Q: How does a nanobody grip a site that mixes aromatic side chains, which suit greasy partners, with exposed backbone, which needs hydrogen bonds? The target is a lactococcin 972 family bacteriocin from Globicatella.

Target sequence: MLASPMIVYAATQYVDGGTWNYGVCHTMNCGYSDYLHPTQYHSSTVIHPTKGSNYAEAYAGYWAQAKVYNIPPTGMSYYYNVY

Starting nanobody: QVQLVESGGGLVQPGGSLRLSCAASGFTDDYLILVKMGWFRQAPGQGLEAVAAINEKDGSTYYADSVKGRFTISRDNSKNTLYLQMNSLRAEDTAVYYCAALFFYSSGEFRAVDYWGQGTLVTVSS

Backbone model:
């Protein structure tokens, strides 16, 4: 499938053997960090300096998905980890 | 320290034009890699709306349907400056316009971060 959706402030990167999607939601009301590692336990985190943070963990093959709502997305940080 | 400073906002009549600029500074760290830049806006009483964006790697662009054909995003890599040329302005384009940039850390830290300017007001009114 050839993807055509414009992801305005999102990036997709292949890092440490996994797939990392992060940035501002298309609806412009959240920031997110999603990570999938096919063979290892992993996690994803998004942090807004004043609106809070969220964290998710997942088993191999499942997305770890984290979101922070009700932004403007000023100065957010996005992380992943593999264990 | 990364900073984004918008300029070029102001009062303009319908049908007029403005050019917004966003000067980026403070990213001299070799490990801090620019991924994407863009323009967002927020009209009074409205939510935040993506207006336009440009990818650093390949120069590909996004435009909201409401601005296609009227607005042009561009970037001057040598000056670390992002532009938004706004033509054929309408009253509904009235908003605070924000510049934003998304960075990835390529070494030592497996993270990304975005930075936003403080905004510049554009008012389209007769």
């Amino acid at each position: 499938m050839l993807a055509s959706p414009m992801i305005v402030y999102a990036a997709t990167q292949y890092v440490d053997g996994g797939t990392w999607n992060y940035g501002v939601c298309h609806t412009m009301n959240c920031g997110y960090s999603d990570y999938l590692h096919p063979t290892q336990y992993h996690s994803s985190t998004v942090i807004h300096p004043t609106k809070g943070s969220n964290y998710a963990e997942a088993y191999a093959g499942y997305w770890a998905q984290a979101k922070v709502y009700n932004i403007p997305p000023t100065g957010m940080s996005y992380y992943y980890n593999v264990y | 320290q990364v900073q984004l400073v918008e300029s070029g906002g102001g009062l303009v009549q319908p049908g007029g034009s403005l050019r917004l600029s966003c000067a980026a500074s403070g990213f001299t760290d070799d490990y801090l890699i620019l991924v994407k830049m863009g323009w967002f806006r927020q009209a009074p009483g409205q939510g935040l709306e993506a207006v336009a964006a440009i990818n650093e790697k390949d120069g590909s662009t996004y435009y909201a349907d409401s601005v296609k054909g009227r607005f042009t995003i561009s970037r001057d890599n040598s000056k670390n400056t992002l532009y938004l040329q706004m033509n054929s302005l309408r009253a509904e384009d009235t908003a605070v316009y924000y510049c934003a940039a998304l960075f990835f850390y390529s070494s030592g830290e497996f993270r990304a971060v975005d930075y936003w300017g403080q905004g510049t007001l554009v008012t389209v009114s007769s």

A: It starts with some of each. In CDR3, Ala112 and Asp114 pair backbone to backbone with target Tyr78 and Met76, while framework Phe40 lies against target Val8 and Tyr9. Numbering is sequential along each chain, not an antibody scheme. All structures here are modelled, and all binding effects are predicted from them rather than measured.

Q: In the first round, the binder gets isoleucine in place of Val35 and glutamate in place of Lys36. Does binding go down?

A: No, predicted binding stays about level. Lys36 hydrogen-bonds to the backbone of target Ile7, Val8 and Ala10; glutamate bonds to that of target Tyr9 instead, perhaps compensating. Isoleucine, like valine, only grazes the target. The starting design remains the incumbent, the best so far, on which each round builds.

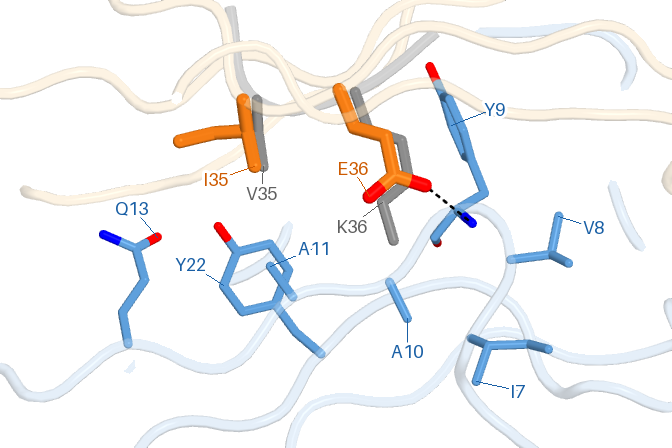
Binder Ile35 and Glu36 near target Ile7 to Ala11, with old side chains gray, new ones orange and target residues blue. In every panel, a dashed line is a polar contact in that particular model; a bond that most other predictions lack is treated as absent in the text.

Q: Is tryptophan in place of Ala112, with tyrosine in place of Val113, worth synthesizing for tighter binding?

A: No, it is predicted to bind far worse, and no reliable pose emerges. Ala112 sits against target Tyr22 and Tyr78 where the backbones pair, so large rings may force the chains apart.

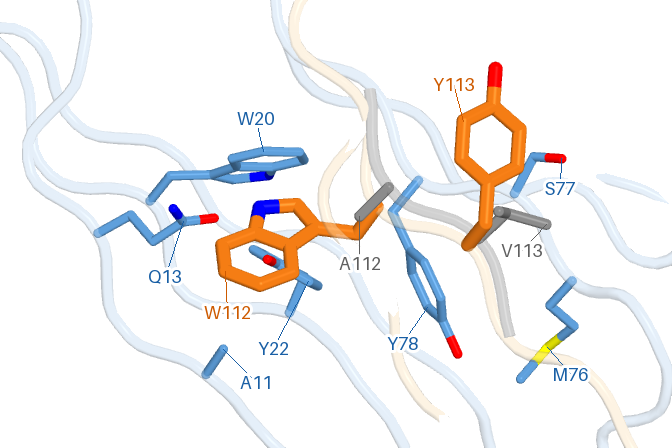
Binder Trp112 and Tyr113, laid onto the incumbent's pose, near target Tyr22 and Tyr78.

Q: Is it an improvement to put leucine in place of Phe110, serine in place of Arg111 and glutamate in place of Asp114?

A: No, a predicted regression. In the incumbent, Phe110 rests on target Tyr80, Arg111 hydrogen-bonds to target Tyr79, and Asp114 to the backbone of target Gly75 and Met76. The variant's placement is uncertain, and no single change can be blamed.

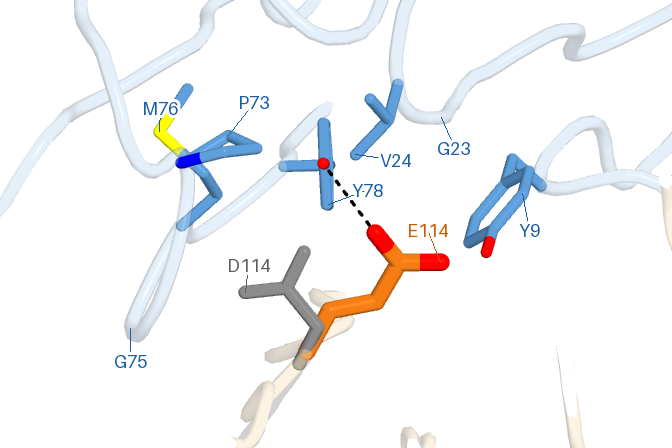
Glutamate in place of binder Asp114, near target Gly75 and Met76.

Q: Does binding fall with tyrosine in place of both Gly38 and Ala100?

A: Yes, predicted binding falls. Ala100 touches target Tyr9, while Gly38 has no consistent contact. The rings together may crowd this space, though there is no dependable pose to show it.

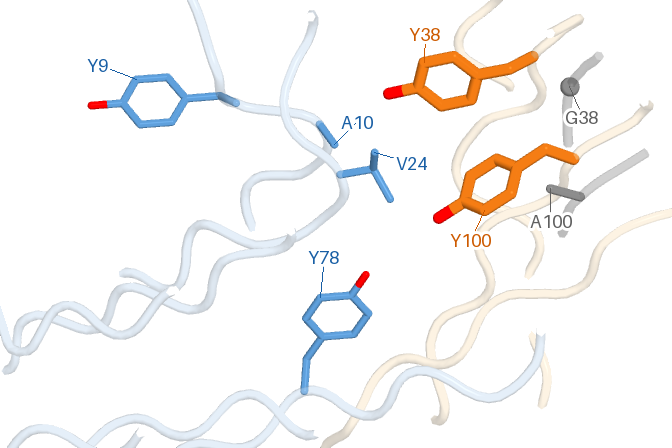
Binder Tyr38 and Tyr100 near target Tyr9 and Val24.

Q: Is phenylalanine in place of Tyr62, with tyrosine in place of Phe110, worth making?

A: Probably not; predicted binding looks unchanged. Position 62 keeps target Val8 but loses target Met6, and position 110 keeps target Tyr80 while adding target Asp16. Both stay aromatic, which may explain the tolerance.

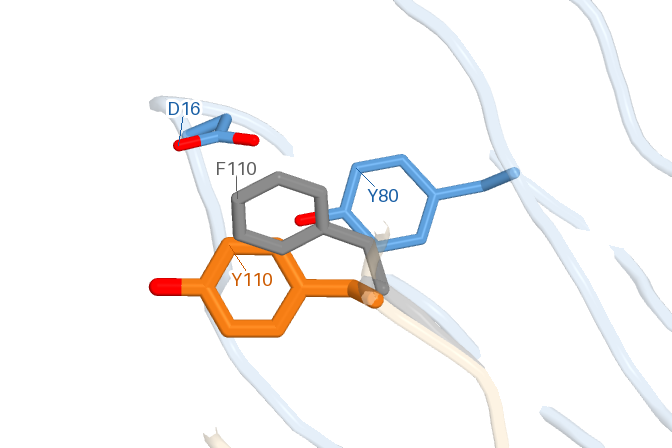
Tyrosine in place of binder Phe110, beside target Asp16 and Tyr80.

Q: Does isoleucine in place of Leu102, with lysine in place of Asp114, improve binding?

A: No, the prediction is a large regression, without a trustworthy pose. Leu102 lies against target Tyr22, and isoleucine branches differently. Lysine cannot accept hydrogen bonds from the target backbone as aspartate can. Either could matter.

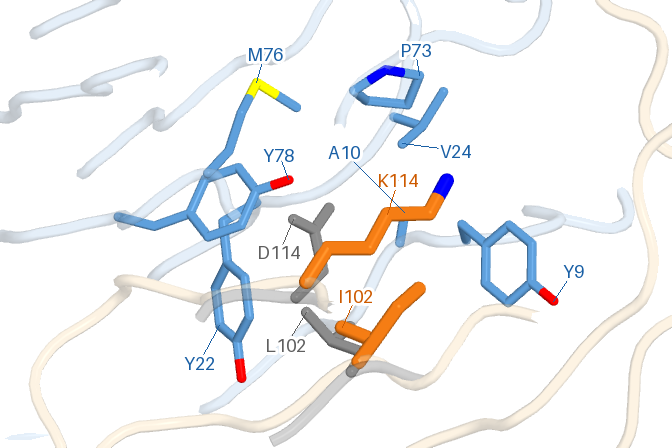
Binder Ile102 and Lys114, laid onto the incumbent's pose, near target Tyr22 and Met76.

Q: With glutamine in place of Lys36 and tyrosine in place of Phe110, does binding drop?

A: No, it is predicted to hold level. Glutamine hydrogen-bonds to the backbone of target Ile7 and Tyr9 and touches target Met6, so lysine's charge seems dispensable. Tyr110 stays on target Tyr80, and binder Leu102 picks up target Ala10. The start is still the incumbent.

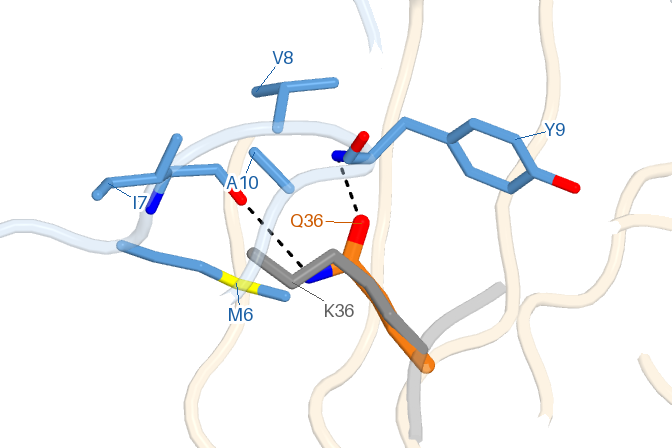
Glutamine in place of binder Lys36, beside target Met6 to Ala10.

Q: Is it worth synthesizing glutamate in place of Val35, valine in place of Lys36 and tyrosine in place of Phe104?

A: Yes, likely: predicted binding improves, and this becomes the incumbent. Where Val35 hardly reached, Glu35 lies against target Ala11 and Tyr22 and hydrogen-bonds to target Gln13 and Tyr22, whose amide and hydroxyl suit a carboxylate. Val36 trades backbone bonds for contact with target Tyr9, and Tyr104 keeps target Gln13 and Trp20. Elsewhere, binder Tyr98 meets target Pro73, while bonds to the backbone of target Pro73 and Gly75 disappear. The credit belongs to the set.

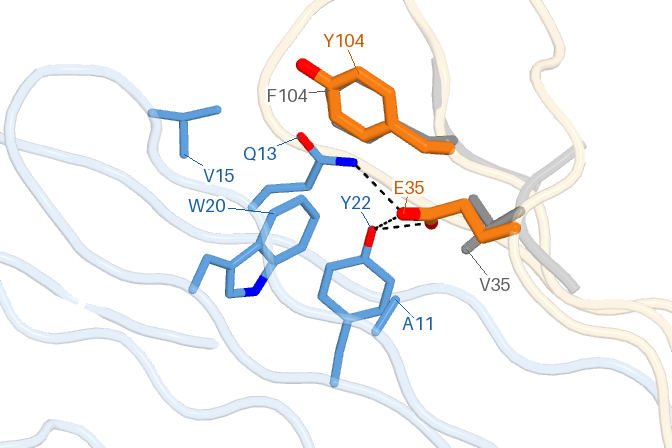
Binder Glu35 and Tyr104 near target Gln13, Trp20 and Tyr22.

Q: Is tryptophan in place of Glu35, with tyrosine in place of Leu102, an improvement?

A: No, a large predicted regression. Leu102 nestles among target Tyr9, Ala10, Tyr22 and Tyr78, where a ring may not fit, and tryptophan removes the carboxylate that bonds to target Gln13 and Tyr22. The new contacts cannot be reliably modelled.

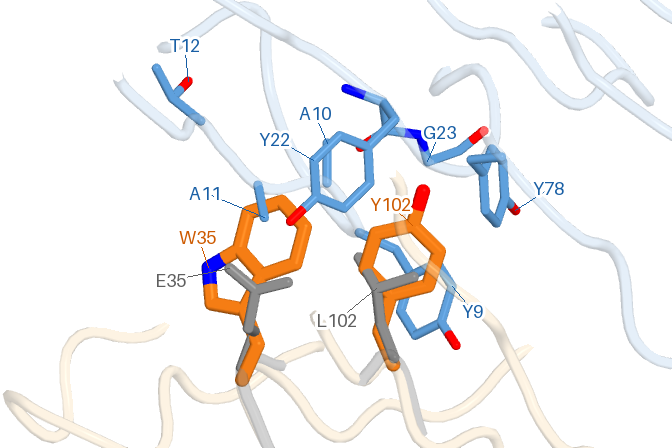
Binder Trp35 and Tyr102, laid onto the incumbent's pose, near target Ala10, Tyr22 and Tyr78.

Q: Does binding go down with valine in place of Glu35 and arginine in place of Tyr104?

A: Yes, it is predicted to weaken. Valine loses glutamate's hydrogen bonds and only brushes the target. Arginine bonds to target Gln13 but gives up target Trp20, which may prefer a ring beside it.

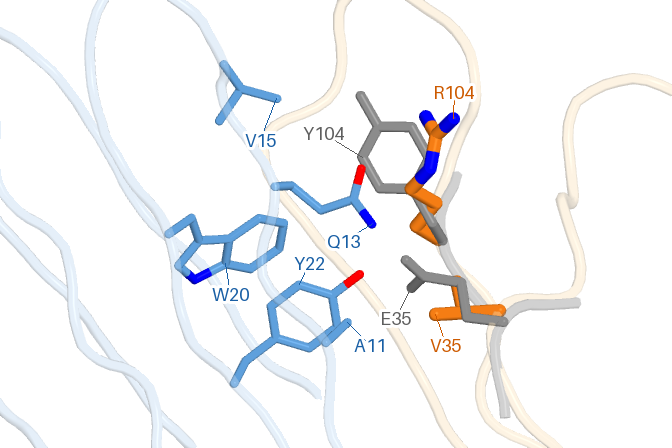
Binder Val35 and Arg104 near target Gln13, Trp20 and Tyr22.

Q: Would tyrosine in place of Met37, arginine in place of Tyr104 and isoleucine in place of Arg111 be worth making?

A: No, weaker binding is expected. Arg104 again lacks contact with target Trp20, and binder Glu35 no longer packs against target Tyr22. Ile111 keeps target Tyr79, and position 37 has no lasting contact either way. Suspicion falls on Arg104, though it is not isolated.

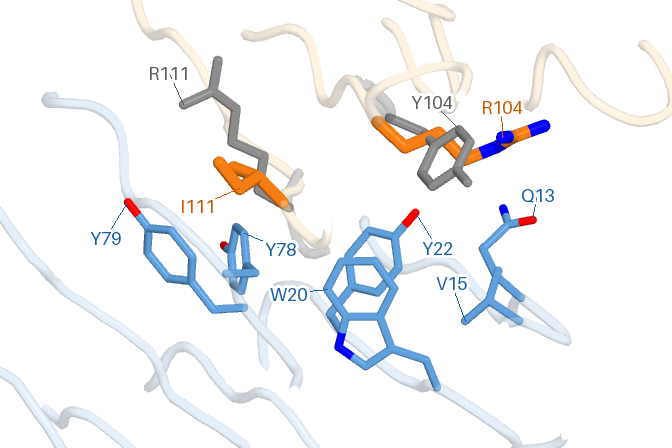
Binder Arg104 and Ile111 near target Gln13, Trp20 and Tyr79.

Q: Does glutamate in place of Val36, with aspartate in place of Glu56, improve binding?

A: No, computed binding regresses sharply. Glu36 bonds to the backbone of target Tyr9 instead of packing against that residue, while binder Glu35 loses target Tyr22 and binder Tyr104 loses target Trp20. Position 56 has no stable contact. Glu36 is tolerated beside Ile35 in the first round, so adjacent negative charges may be the trouble.

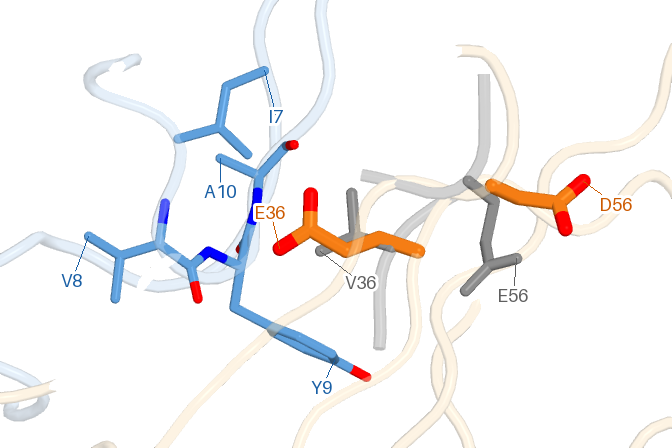
Binder Glu36 and Asp56, shown with target Ile7 to Ala10.

Q: With methionine in place of Tyr62 and tryptophan in place of Leu102, does binding fall?

A: Yes, steeply, in the prediction. Trp102 reaches target Val24 and hydrogen-bonds to target Tyr78, but abandons target Tyr9, Ala10 and Tyr22. Binder Glu35 also loses target Tyr22, suggesting that the bulk disturbs its neighbours. Met62 keeps target Val8 and adds target Ile7.

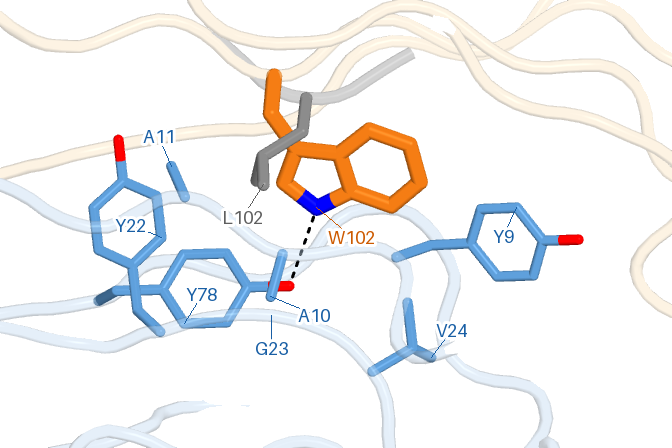
Tryptophan in place of binder Leu102, near target Tyr22, Val24 and Tyr78.

Q: Is phenylalanine in place of Ala100, with threonine in place of Val113, worth synthesizing?

A: Yes, likely; it is predicted to bind better and becomes the incumbent. Phe100 keeps target Tyr9 and extends to target Val24, plausibly filling hydrophobic space. Target Tyr9 changes partners, leaving binder Ala101 and Leu102 for binder Ala50, Ala53 and the backbone of Trp39. Thr113, like valine, only skims the target, so the ring is the likelier cause, though unproven.

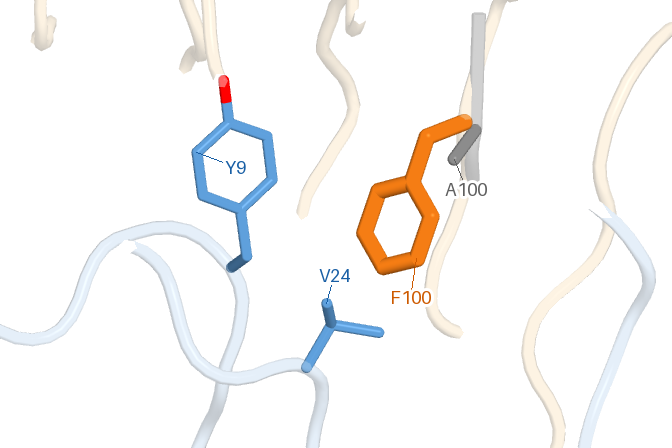
Phenylalanine in place of binder Ala100, beside target Tyr9 and Val24.

Q: Is tryptophan in place of Glu56, with leucine in place of Phe110, an improvement?

A: Yes, a predicted improvement, and both changes carry forward. Leucine rests on target Tyr80 as phenylalanine did, and neither residue at 56 steadily touches the target. The contacts do not explain the gain.

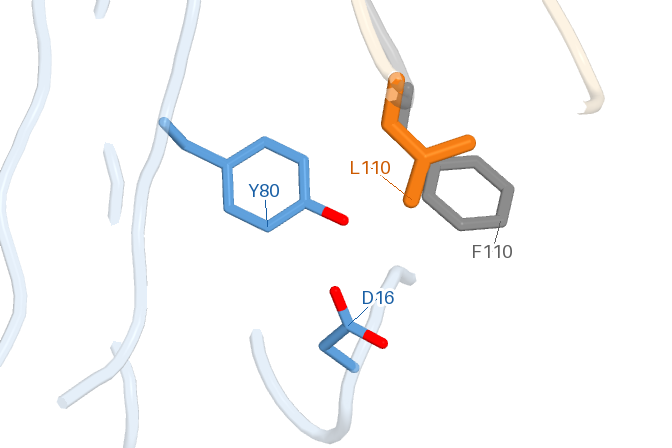
Leucine in place of binder Phe110, near target Asp16 and Tyr80.

Q: Does binding drop with arginine in place of Tyr62 and isoleucine in place of Asp114?

A: Yes, a large drop is predicted. Tyr62 now lies against target Val8, Tyr9 and His26, whereas arginine makes only glancing contact. Ile114 preserves backbone pairing but cannot make aspartate's side-chain bonds to target Tyr78 and the backbone of target Met76. Binder Phe40 and Leu48 shift onto target Met28, suggesting a wider rearrangement.

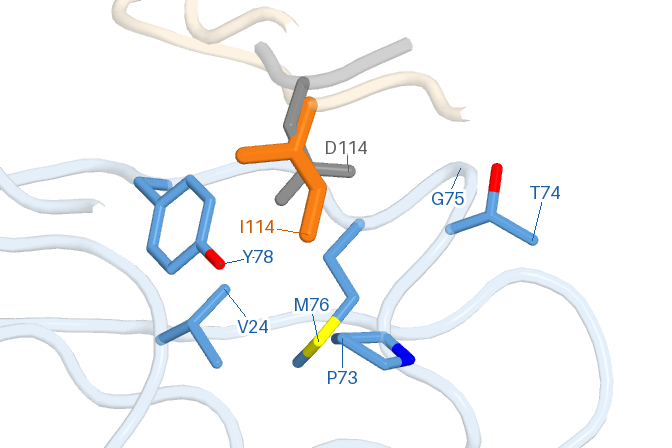
Isoleucine in place of binder Asp114, near target Met76 and Tyr78.

Q: Is isoleucine in place of Glu35, with aspartate in place of Leu102, worth making?

A: No, it is expected to bind far worse, and its pose is unresolved. Isoleucine cannot replace the hydrogen bonds to target Gln13 and Tyr22, and aspartate would probably bury a charge among target Ala10, Tyr22 and Tyr78.

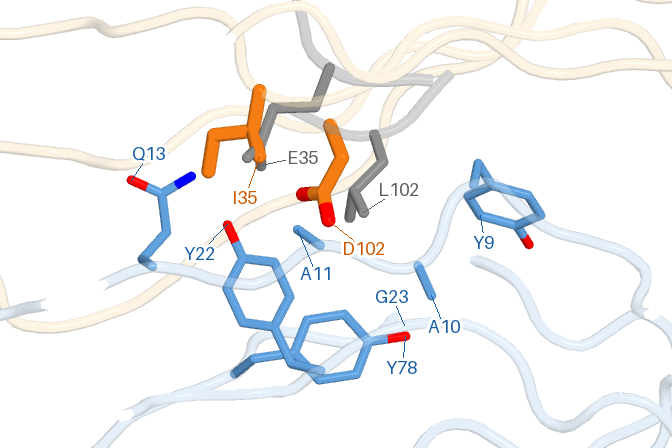
Binder Ile35 and Asp102 near target Gln13, Tyr22 and Tyr78.

Q: Do tryptophan in place of Gly38, glutamine in place of Tyr104 and valine in place of Arg111 improve binding?

A: No, they bring a large predicted regression, with no convincing placement. Gly38 just brushes target Tyr9, so tryptophan may collide there. Glutamine removes the ring beside target Trp20, and valine shortens the side chain against target Tyr79.

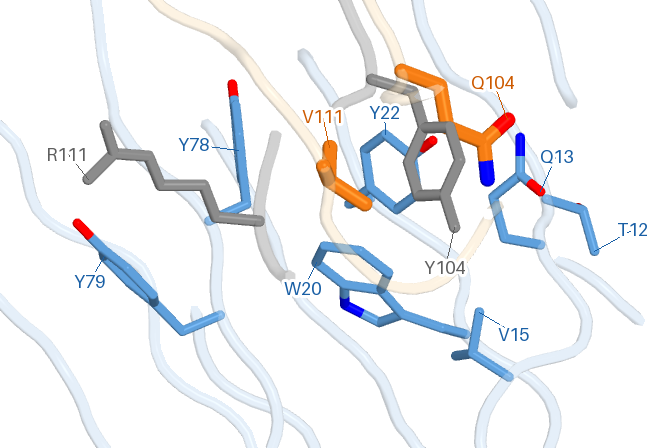
Binder Gln104 and Val111, laid onto the incumbent's pose, near target Trp20 and Tyr79.

Q: Which design comes out best overall?

A: The incumbent with Glu35, Val36, Trp56, Phe100, Tyr104, Leu110 and Thr113. It is predicted to bind far better than the start, and its interface is modelled with confidence.

Its sequence: QVQLVESGGGLVQPGGSLRLSCAASGFTDDYLILEVMGWFRQAPGQGLEAVAAINWKDGSTYYADSVKGRFTISRDNSKNTLYLQMNSLRAEDTAVYYCFALFYYSSGELRATDYWGQGTLVTVSS

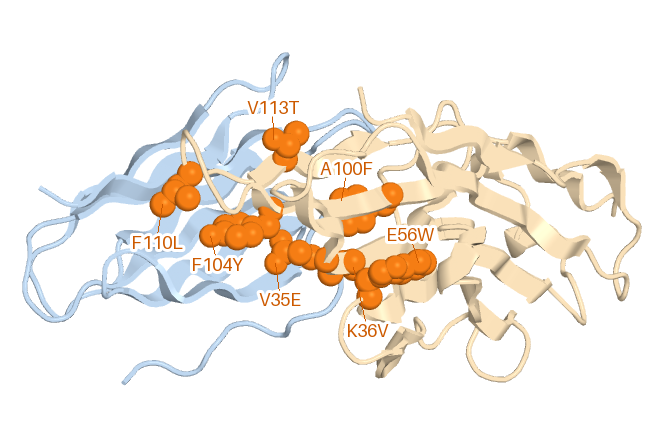
The final complex, target pale blue and binder pale orange, with side chains that differ from the start as orange spheres.

Q: What does this target want from a binder?

A: The predictions favor a fitted hydrophobic centre: leucine at 102 against target Tyr22 and Tyr78, phenylalanine at 100 against target Tyr9 and Val24, and aromatic rings at 62 and 104 for target Val8 and Trp20, respectively. Leucine suffices at 110 against target Tyr80. For polar anchors, they favor glutamate at 35 for target Gln13 and Tyr22, and aspartate at 114, which joins a small Ala112 in pairing with the target's strand.

They disfavor designs with bulk at 38 or 112, a ring or charge at 102, no ring at 62 or 104, adjacent acids at 35 and 36, or a replacement for Asp114. Because the changes come in groups, each of these preferences is an inference.